# Nanobody substitutions against an Alicyclobacillus DUF4406 protein

The target is a DUF4406 domain-containing protein from Alicyclobacillus.

Target sequence: MKVYISGPMSGLPEYNFPAFFRAADAIRQQGDEPINPAEGAPEGWTWEQYMRRALRMLLDADAVVMLPGWQQSQGARLEYVIAQQLGMPTTFLEDGR

Starting nanobody, numbered sequentially along the chain: QVQLVESGGGLVQAGGSLTLSCVASGRTDSINSMGWFRQAPGKEREFVAAIDLIRGTTNYADSVKGRFTISRDDAKNTVYLQMNSLKPEETAVYYCAAIVFLLYGGITYMILYWGQGTQVTVSS

Modelled complex:
Amino acid sequence: MKVYISGPMSGLPEYNFPAFFRAADAIRQQGDEPINPAEGAPEGWTWEQYMRRALRMLLDADAVVMLPGWQQSQGARLEYVIAQQLGMPTTFLEDGR
Amino acid sequence: QVQLVESGGGLVQAGGSLTLSCVASGRTDSINSMGWFRQAPGKEREFVAAIDLIRGTTNYADSVKGRFTISRDDAKNTVYLQMNSLKPEETAVYYCAAIVFLLYGGITYMILYWGQGTQVTVSS
Repeated sequence: MKVYISGPMSGLPEYNFPAFFRAADAIRQQGDEPINPAEGAPEGWTWEQYMRRALRMLLDADAVVMLPGWQQSQGARLEYVIAQQLGMPTTFLEDGR
Repeated sequence: QVQLVESGGGLVQAGGSLTLSCVASGRTDSINSMGWFRQAPGKEREFVAAIDLIRGTTNYADSVKGRFTISRDDAKNTVYLQMNSLKPEETAVYYCAAIVFLLYGGITYMILYWGQGTQVTVSS
């Protein structure tokens, strides 16, 4: 199954990329294929260009994993709404204590 | 609610073998999968191998296929990583990870637990 990773990037250290790569690894541990928007991200794009790229990747997925803090991200909230309207299975990632 | 303890790391010559162990405790009946990751100095943590504890299927990073084997002993709540034909570039801290899925209020959560890590050093 192809699984898109959605979560906050802008305004976070390293654009929160480490969290995206950890989620990709969790998806691989489950035997699925991660679609990771942090992987191969171009430099110097506008928010709208990054969002268009992200939405194309989302539509190529079968399911979505939401990273912690997604509720505070305009992009992740948009991705969540789209995933829900398309009936895409959605799982919320958390770190255990 | 899940604790993971790795052991079995150490120093080994290139071409040698080593077995890592990860013992799970706490709410171990809820664990869906266990796996191994590694982090070499100056690099990102990377996936190595995993076992689905429900279906029994395994998967491996391409770089270790045919040389590493993940297995389990359910009676001991333990997962093993047998590493053969070790290379110097496989020097890293190896981490055990467990995934728990929880359904709460109609929402599915994926909870990721990590161990403390065990050092593996492969000398030339």

All structures and binding outcomes here are computational predictions, and none has been measured.

## Around the target's Gln29

What does I99P, in the binder's CDR3, do to the starting design?

Prediction: The mutant ranks far worse. Binder Ile99 lies against Ala26, Gln29 and Gln30 of a target helix, but with proline no reliable complex emerges. Proline offers less reach and restricts the backbone, either of which could disturb this contact. The starting design remains the running best.

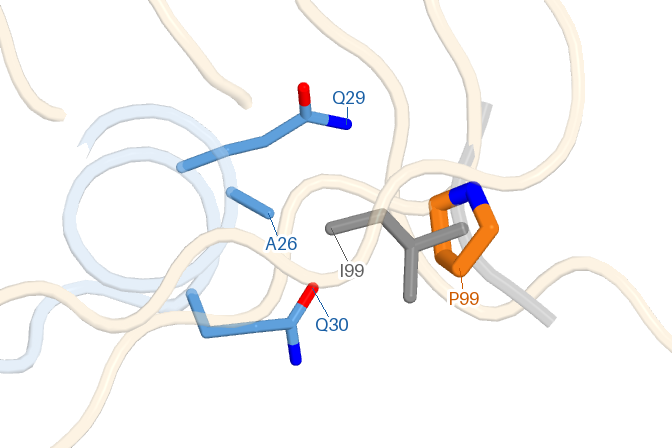
I99P is overlaid on the earlier pose beside target Ala26, Gln29 and Gln30, with the old side chain gray, the new one orange and target residues blue. Throughout, dashed lines are the polar contacts of just the one model drawn; the text counts only contacts that most of the models share.

How does A50L in CDR2 fare?

Prediction: Predicted binding is much weaker. The methyl group of binder Ala50 rests against target Gln29, whereas the leucine mutant has no dependable binding mode. The space probably suits only a small side chain, and alanine stays.

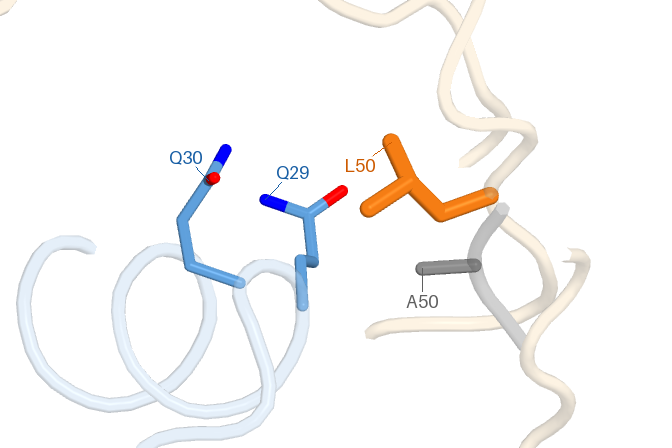
A50L is shown with target Gln29 and Gln30.

What follows from A98T, at the base of CDR3?

Prediction: The calculation strongly disfavors it. Binder Ala98 only grazes target Gln29, yet threonine leaves the placement of the nanobody uncertain. So light a contact explains little, though a branched side chain might disturb the base of the loop. The substitution is dropped.

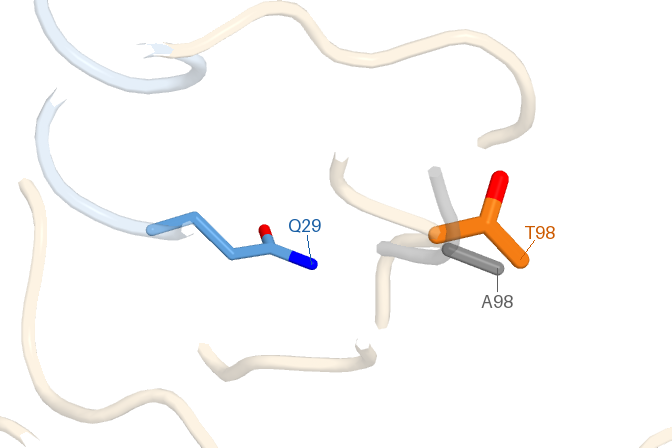
A98T is overlaid on the earlier pose near target Gln29.

## CDR3 and the target's Glu94

What happens when Y104R and L112R enter CDR3 together?

Prediction: This mutant is a better predicted binder. Binder Tyr104 has no consistent partner, while Arg104 forms a salt bridge with target Glu94. Binder Arg112 retains the leucine's main-chain hydrogen bonds to target Glu94 and Gly96, and also leans on Ala26 and hydrogen-bonds to the backbone of Arg22.

Long, positive side chains plausibly suit the target's acidic tail and the neighboring helix, but neither substitution can be credited separately. Both pass into the running best.

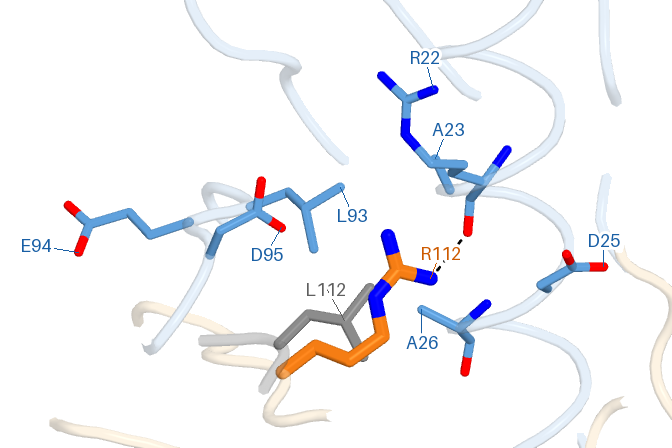
L112R is shown among target residues including Arg22, Ala26 and Glu94.

How do F101Y and Y109R, both in CDR3, compare with the running best?

Prediction: Together they are a predicted loss. Binder Tyr101 keeps the phenylalanine's contact with target Gln30 and adds a hydrogen bond to it. Binder Arg109 makes a salt bridge with target Glu94, but gives up the tyrosine's packing on Phe92, and the bridge from binder Arg104 to Glu94 disappears.

The arginines may be competing for the same carboxylate, so that an aromatic contact is spent merely to relocate a salt bridge. Each substitution's share is unknown, and neither is kept.

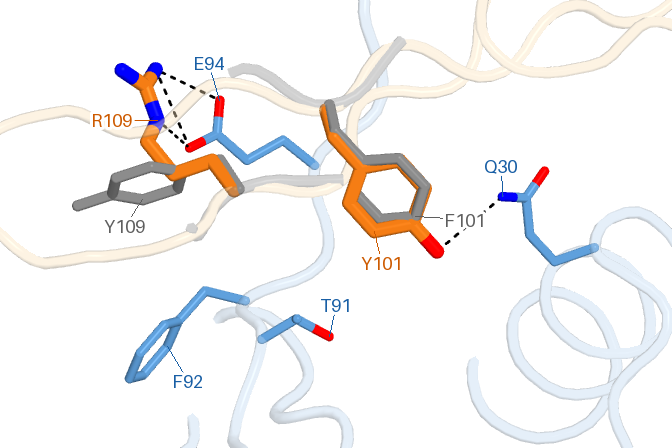
Y109R and F101Y are shown with target Gln30, Thr91, Phe92 and Glu94.

## The CDR3 strand and its surroundings

What is the effect of pairing S33I in CDR1 with T108I in CDR3?

Prediction: The pair ranks far worse, and no convincing complex is found. In the running best, binder Ser33 hydrogen-bonds to target Gln29 and Gln30, while binder Thr108 touches target Thr91 and pairs its backbone with Phe92. Isoleucine cannot replace the serine's hydroxyl, which makes position 33 a reasonable suspect, although this mutant does not separate the two. Both are discarded.

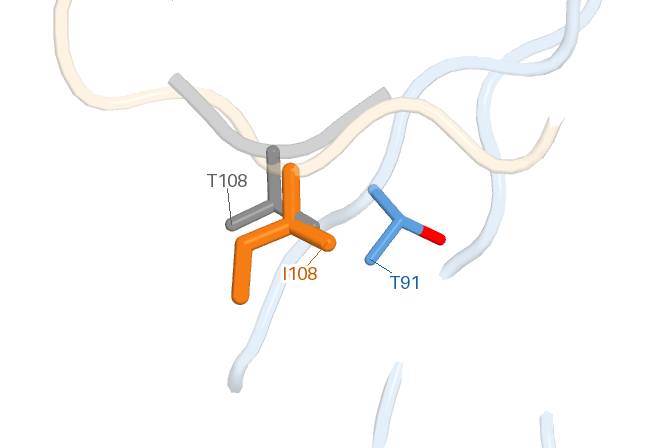
T108I is overlaid on the earlier pose beside target Thr91.

Does R112Y in CDR3 alter the ranking?

Prediction: The ranking is about the same. Binder Tyr112 preserves the main-chain bonds to target Glu94 and Gly96 and the contact with Ala26. It trades the arginine's hydrogen bond to the Arg22 backbone for one to Gln29, and also lies against Asp25. Positive charge seems dispensable here when another large, polar side chain reaches the helix. The running best keeps Arg112.

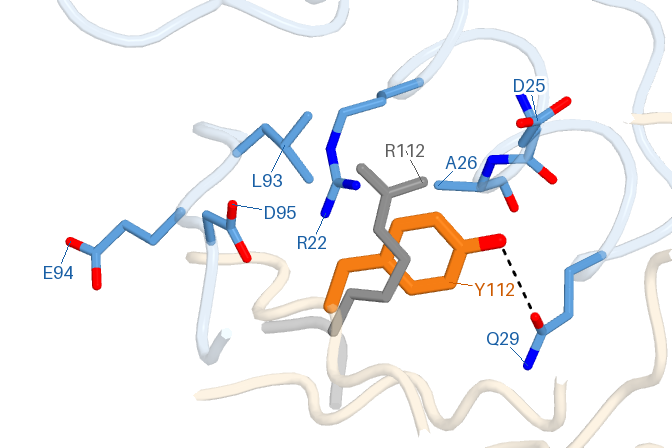
R112Y is shown among target residues including Arg22, Asp25, Ala26 and Gln29.

What about Y113L, at the end of CDR3?

Prediction: Predicted binding is weaker. Binder Tyr113 lies against target Gly96, while leucine only brushes Arg97. Glycine leaves its backbone exposed, and a flat ring probably covers that surface better than a branched aliphatic group does. Tyrosine is retained.

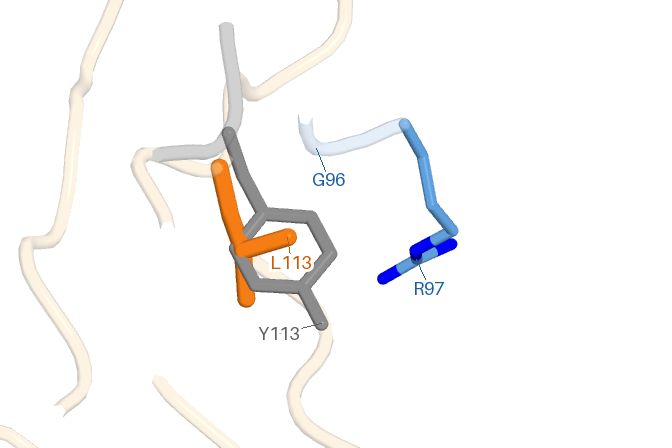
Y113L is shown with target Gly96 and Arg97.

Where does T108M in CDR3 leave the design?

Prediction: Predicted binding is essentially unchanged. Like threonine, binder Met108 touches target Thr91 and forms main-chain hydrogen bonding with Phe92. The position appears to work largely through its backbone, as is common where strands pair, so the hydroxyl can be spared. Thr108 stays in the running best.

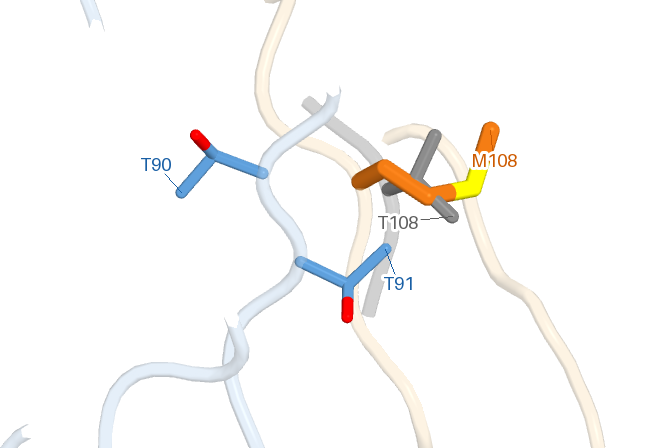
T108M is shown with target Thr90 and Thr91.

## The binder surface facing the helix

How does the calculation treat I99L in CDR3?

Prediction: It is heavily disfavored. Binder Ile99 fits against target Ala26, Gln29 and Gln30, but its isomer yields no trustworthy pose. Leucine is similarly hydrophobic and branches one carbon farther from the backbone, which suggests that exact shape matters here. Isoleucine remains.

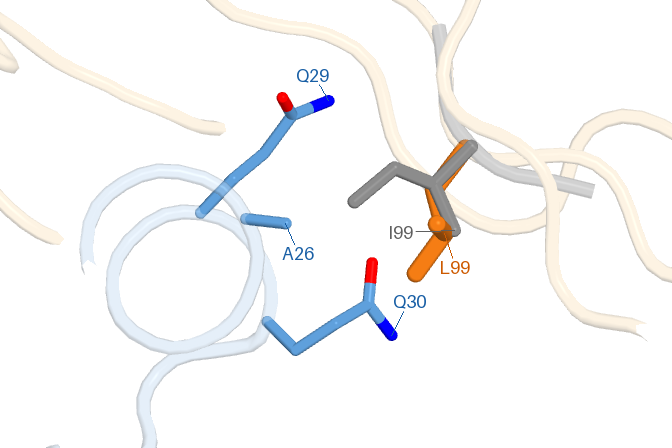
I99L is overlaid on the earlier pose beside target Ala26, Gln29 and Gln30.

What comes of G35L in CDR1?

Prediction: The result is a large predicted loss. Binder Gly35 makes only glancing contact with target Gln29, and with leucine the complex cannot be placed reliably. The lack of a side chain may be what leaves room for the glutamine, so a sparse contact need not mark a gap worth filling. Glycine is kept.

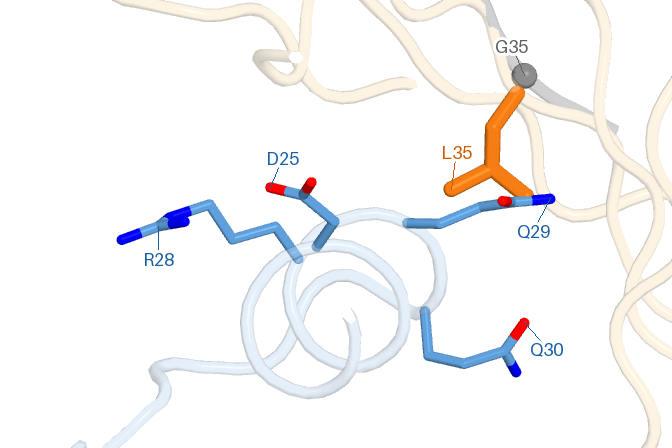
G35L is overlaid on the earlier pose near target Asp25, Arg28, Gln29 and Gln30.

How does A98L, at the base of CDR3, compare?

Prediction: It is a far poorer predicted binder. Binder Ala98 sits at the fringe of target Gln29, and leucine, like threonine, gives no settled binding mode. Since polar and nonpolar replacements fare alike, size is the likelier problem, perhaps within the nanobody's own packing. The running best is unchanged.

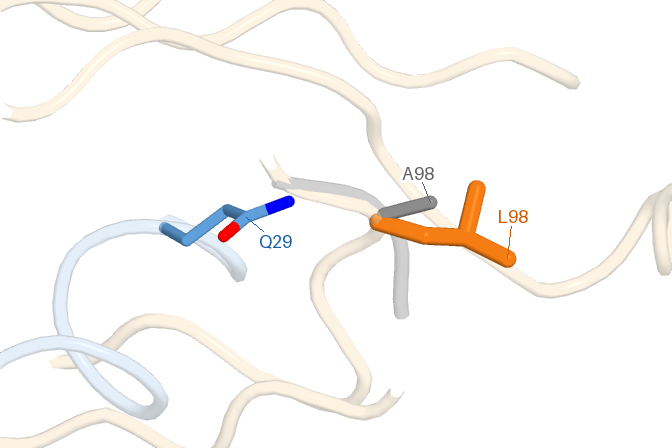
A98L is overlaid on the earlier pose near target Gln29.

## CDR3 between the target's tail and helix

What does I111K in CDR3 do?

Prediction: The calculation favors it. Binder Ile111 only skims target Glu94, Asp95 and Gly96. Lysine lies along Glu94 and forms a salt bridge with Asp95, a natural match for this acidic loop and, unlike Arg109, a charge with a partner of its own.

Nearby contacts shift too. Binder Arg112 and Trp114 gain hydrogen bonds to the backbone of target Arg97. Binder Tyr109 loses its packing on Glu94, Tyr113 its packing on Gly96, and Arg112 its main-chain bond to Gly96. The predicted gain may reflect this rearrangement as well as the new charge pair. Lys111 joins the running best.

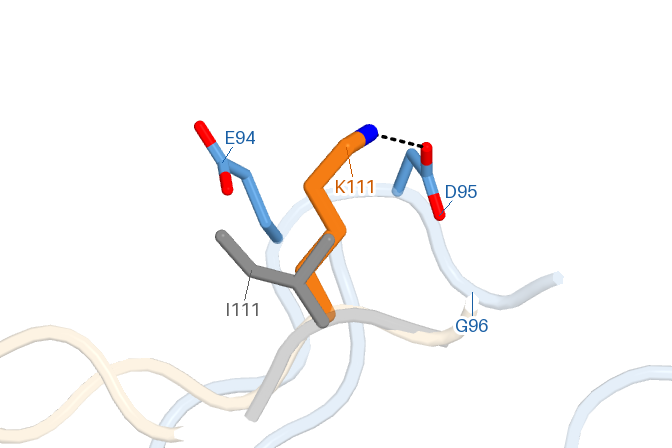
I111K is shown with target Glu94, Asp95 and Gly96.

Does F101L in CDR3 make a difference?

Prediction: The mutant ranks about level with the running best. Binder Phe101 rests on target Gln30 and Thr91, whereas leucine scarcely reaches Gln30. Binder Thr108 picks up contact with Thr91, which may compensate. The ring seems not to be essential, but Phe101 is retained.

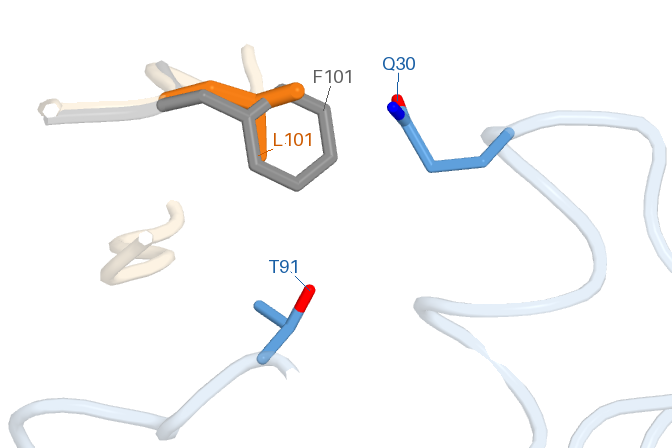
F101L is shown with target Gln30 and Thr91.

What is the outcome of I99H in CDR3?

Prediction: Predicted binding is much weaker. Histidine puts a flat, polar ring where binder Ile99 meets target Ala26, Gln29 and Gln30, and no credible complex results. Taken with proline and leucine, this points to a site that depends on isoleucine's particular shape. The substitution is set aside.

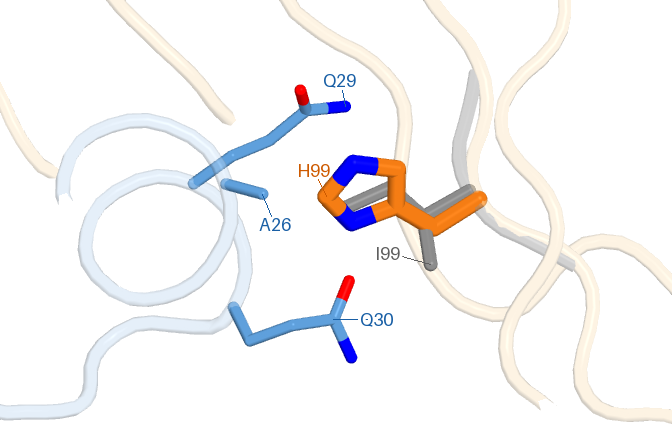
I99H is shown with target Ala26, Gln29 and Gln30.

## CDR1 and CDR2 at the end of the helix

How does D52N in CDR2 fare?

Prediction: Predicted binding is stronger. Binder Asp52 has no lasting target contact, while Asn52 hydrogen-bonds to the backbone of target Gln30. Binder Arg55 also gains a hydrogen bond to that backbone and a salt bridge with target Asp32.

The end of a helix exposes carbonyl oxygens, to which an amide can donate a hydrogen bond and a carboxylate cannot. Removing a negative charge may also free Arg55 to approach Asp32. Asn52 is carried into the running best.

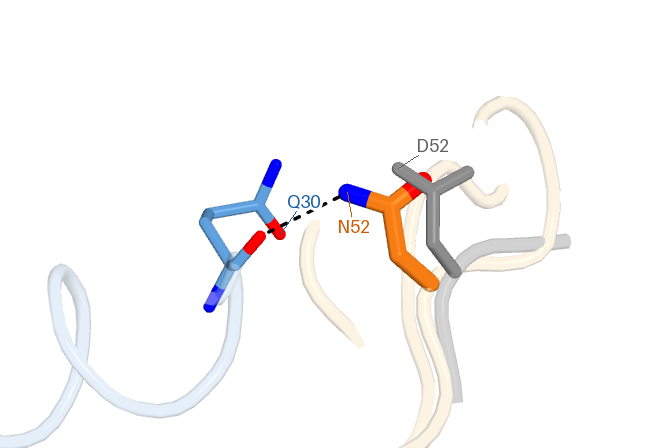
D52N is shown with target Gln30.

What happens when S33R in CDR1 is combined with A98L in CDR3?

Prediction: The combination ranks far worse, with no well-defined pose. It replaces binder Ser33, which hydrogen-bonds to target Gln29 and Gln30, and enlarges binder Ala98 at the edge of Gln29. Arginine may be too long for the serine's place, but A98L alone already gives a large predicted loss, so little can be concluded about S33R. Neither is adopted.

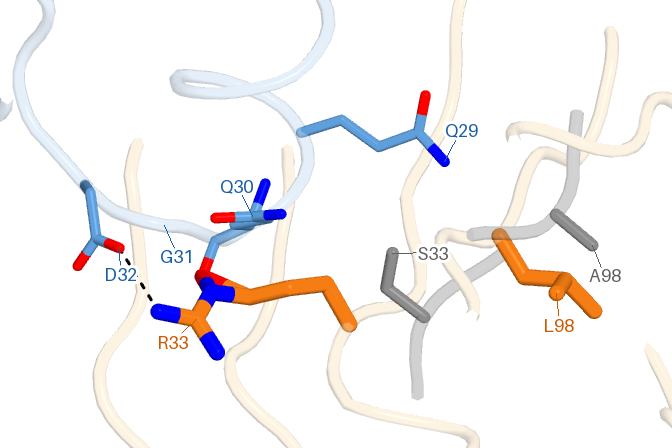
S33R and A98L are shown with target Gln29, Gln30, Gly31 and Asp32.

How does A50L in CDR2 behave now that Asn52 is nearby?

Prediction: It is again strongly disfavored. Binder Ala50 still sits against target Gln29, and leucine again leaves the binding mode unresolved. The same result in both backgrounds supports the inference that space here is tight. Alanine stays.

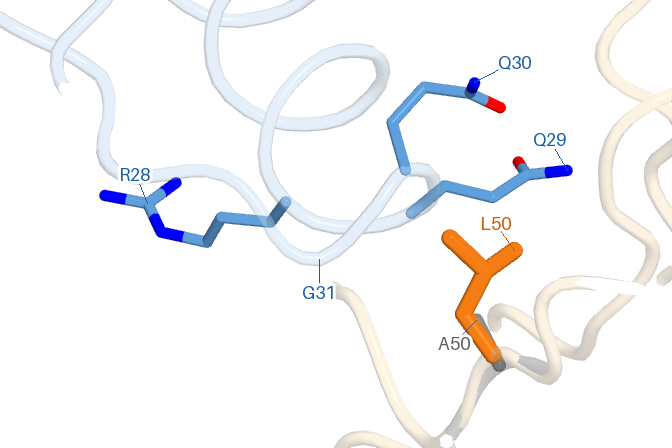
A50L is overlaid on the earlier pose near target Arg28, Gln29, Gln30 and Gly31.

## The whole interface

The best design overall carries D52N, Y104R, I111K and L112R. It ranks far better than the starting nanobody, and its interface is predicted with confidence.

Final sequence: QVQLVESGGGLVQAGGSLTLSCVASGRTDSINSMGWFRQAPGKEREFVAAINLIRGTTNYADSVKGRFTISRDDAKNTVYLQMNSLKPEETAVYYCAAIVFLLRGGITYMKRYWGQGTQVTVSS

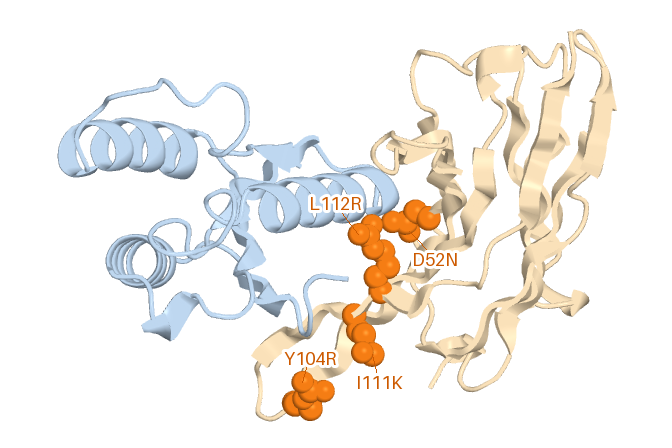
The final complex is shown with the target pale blue, the binder pale orange and the side chains that differ from the start as orange spheres.

## What the target asks of a binder

At target Gln29 and Gln30, the predictions favor a close fit. Binder Asn32 and Ser33 supply hydrogen bonds, as does the backbone of Ala97, while Ile99 packs on the helix and framework Phe37 and Phe47 flank it. Small residues are favored at binder positions 35, 50 and 98, and isoleucine at 99. Added bulk at the small sites and reshaping of Ile99 bring large predicted losses, as do both double mutants that replace Ser33.

Along the target's Thr91 to Glu94, the favored design pairs backbones through binder Thr108 and Met110, with Ile107 and Tyr109 on target Phe92 and Met110 against Val65, Thr91 and Leu93. There is some latitude at binder positions 101, 108 and 112, where leucine, methionine and tyrosine respectively change little, while tyrosine is favored over leucine at 113.

At the edges, the predictions favor a neutral hydrogen-bond donor at binder position 52 and positive side chains with separate acidic partners: binder Arg55 with target Asp32, Arg104 with Glu94, and Lys111 with Asp95. They suggest avoiding a negative charge at the helix end, and any added charge that displaces an existing salt bridge at the cost of aromatic packing.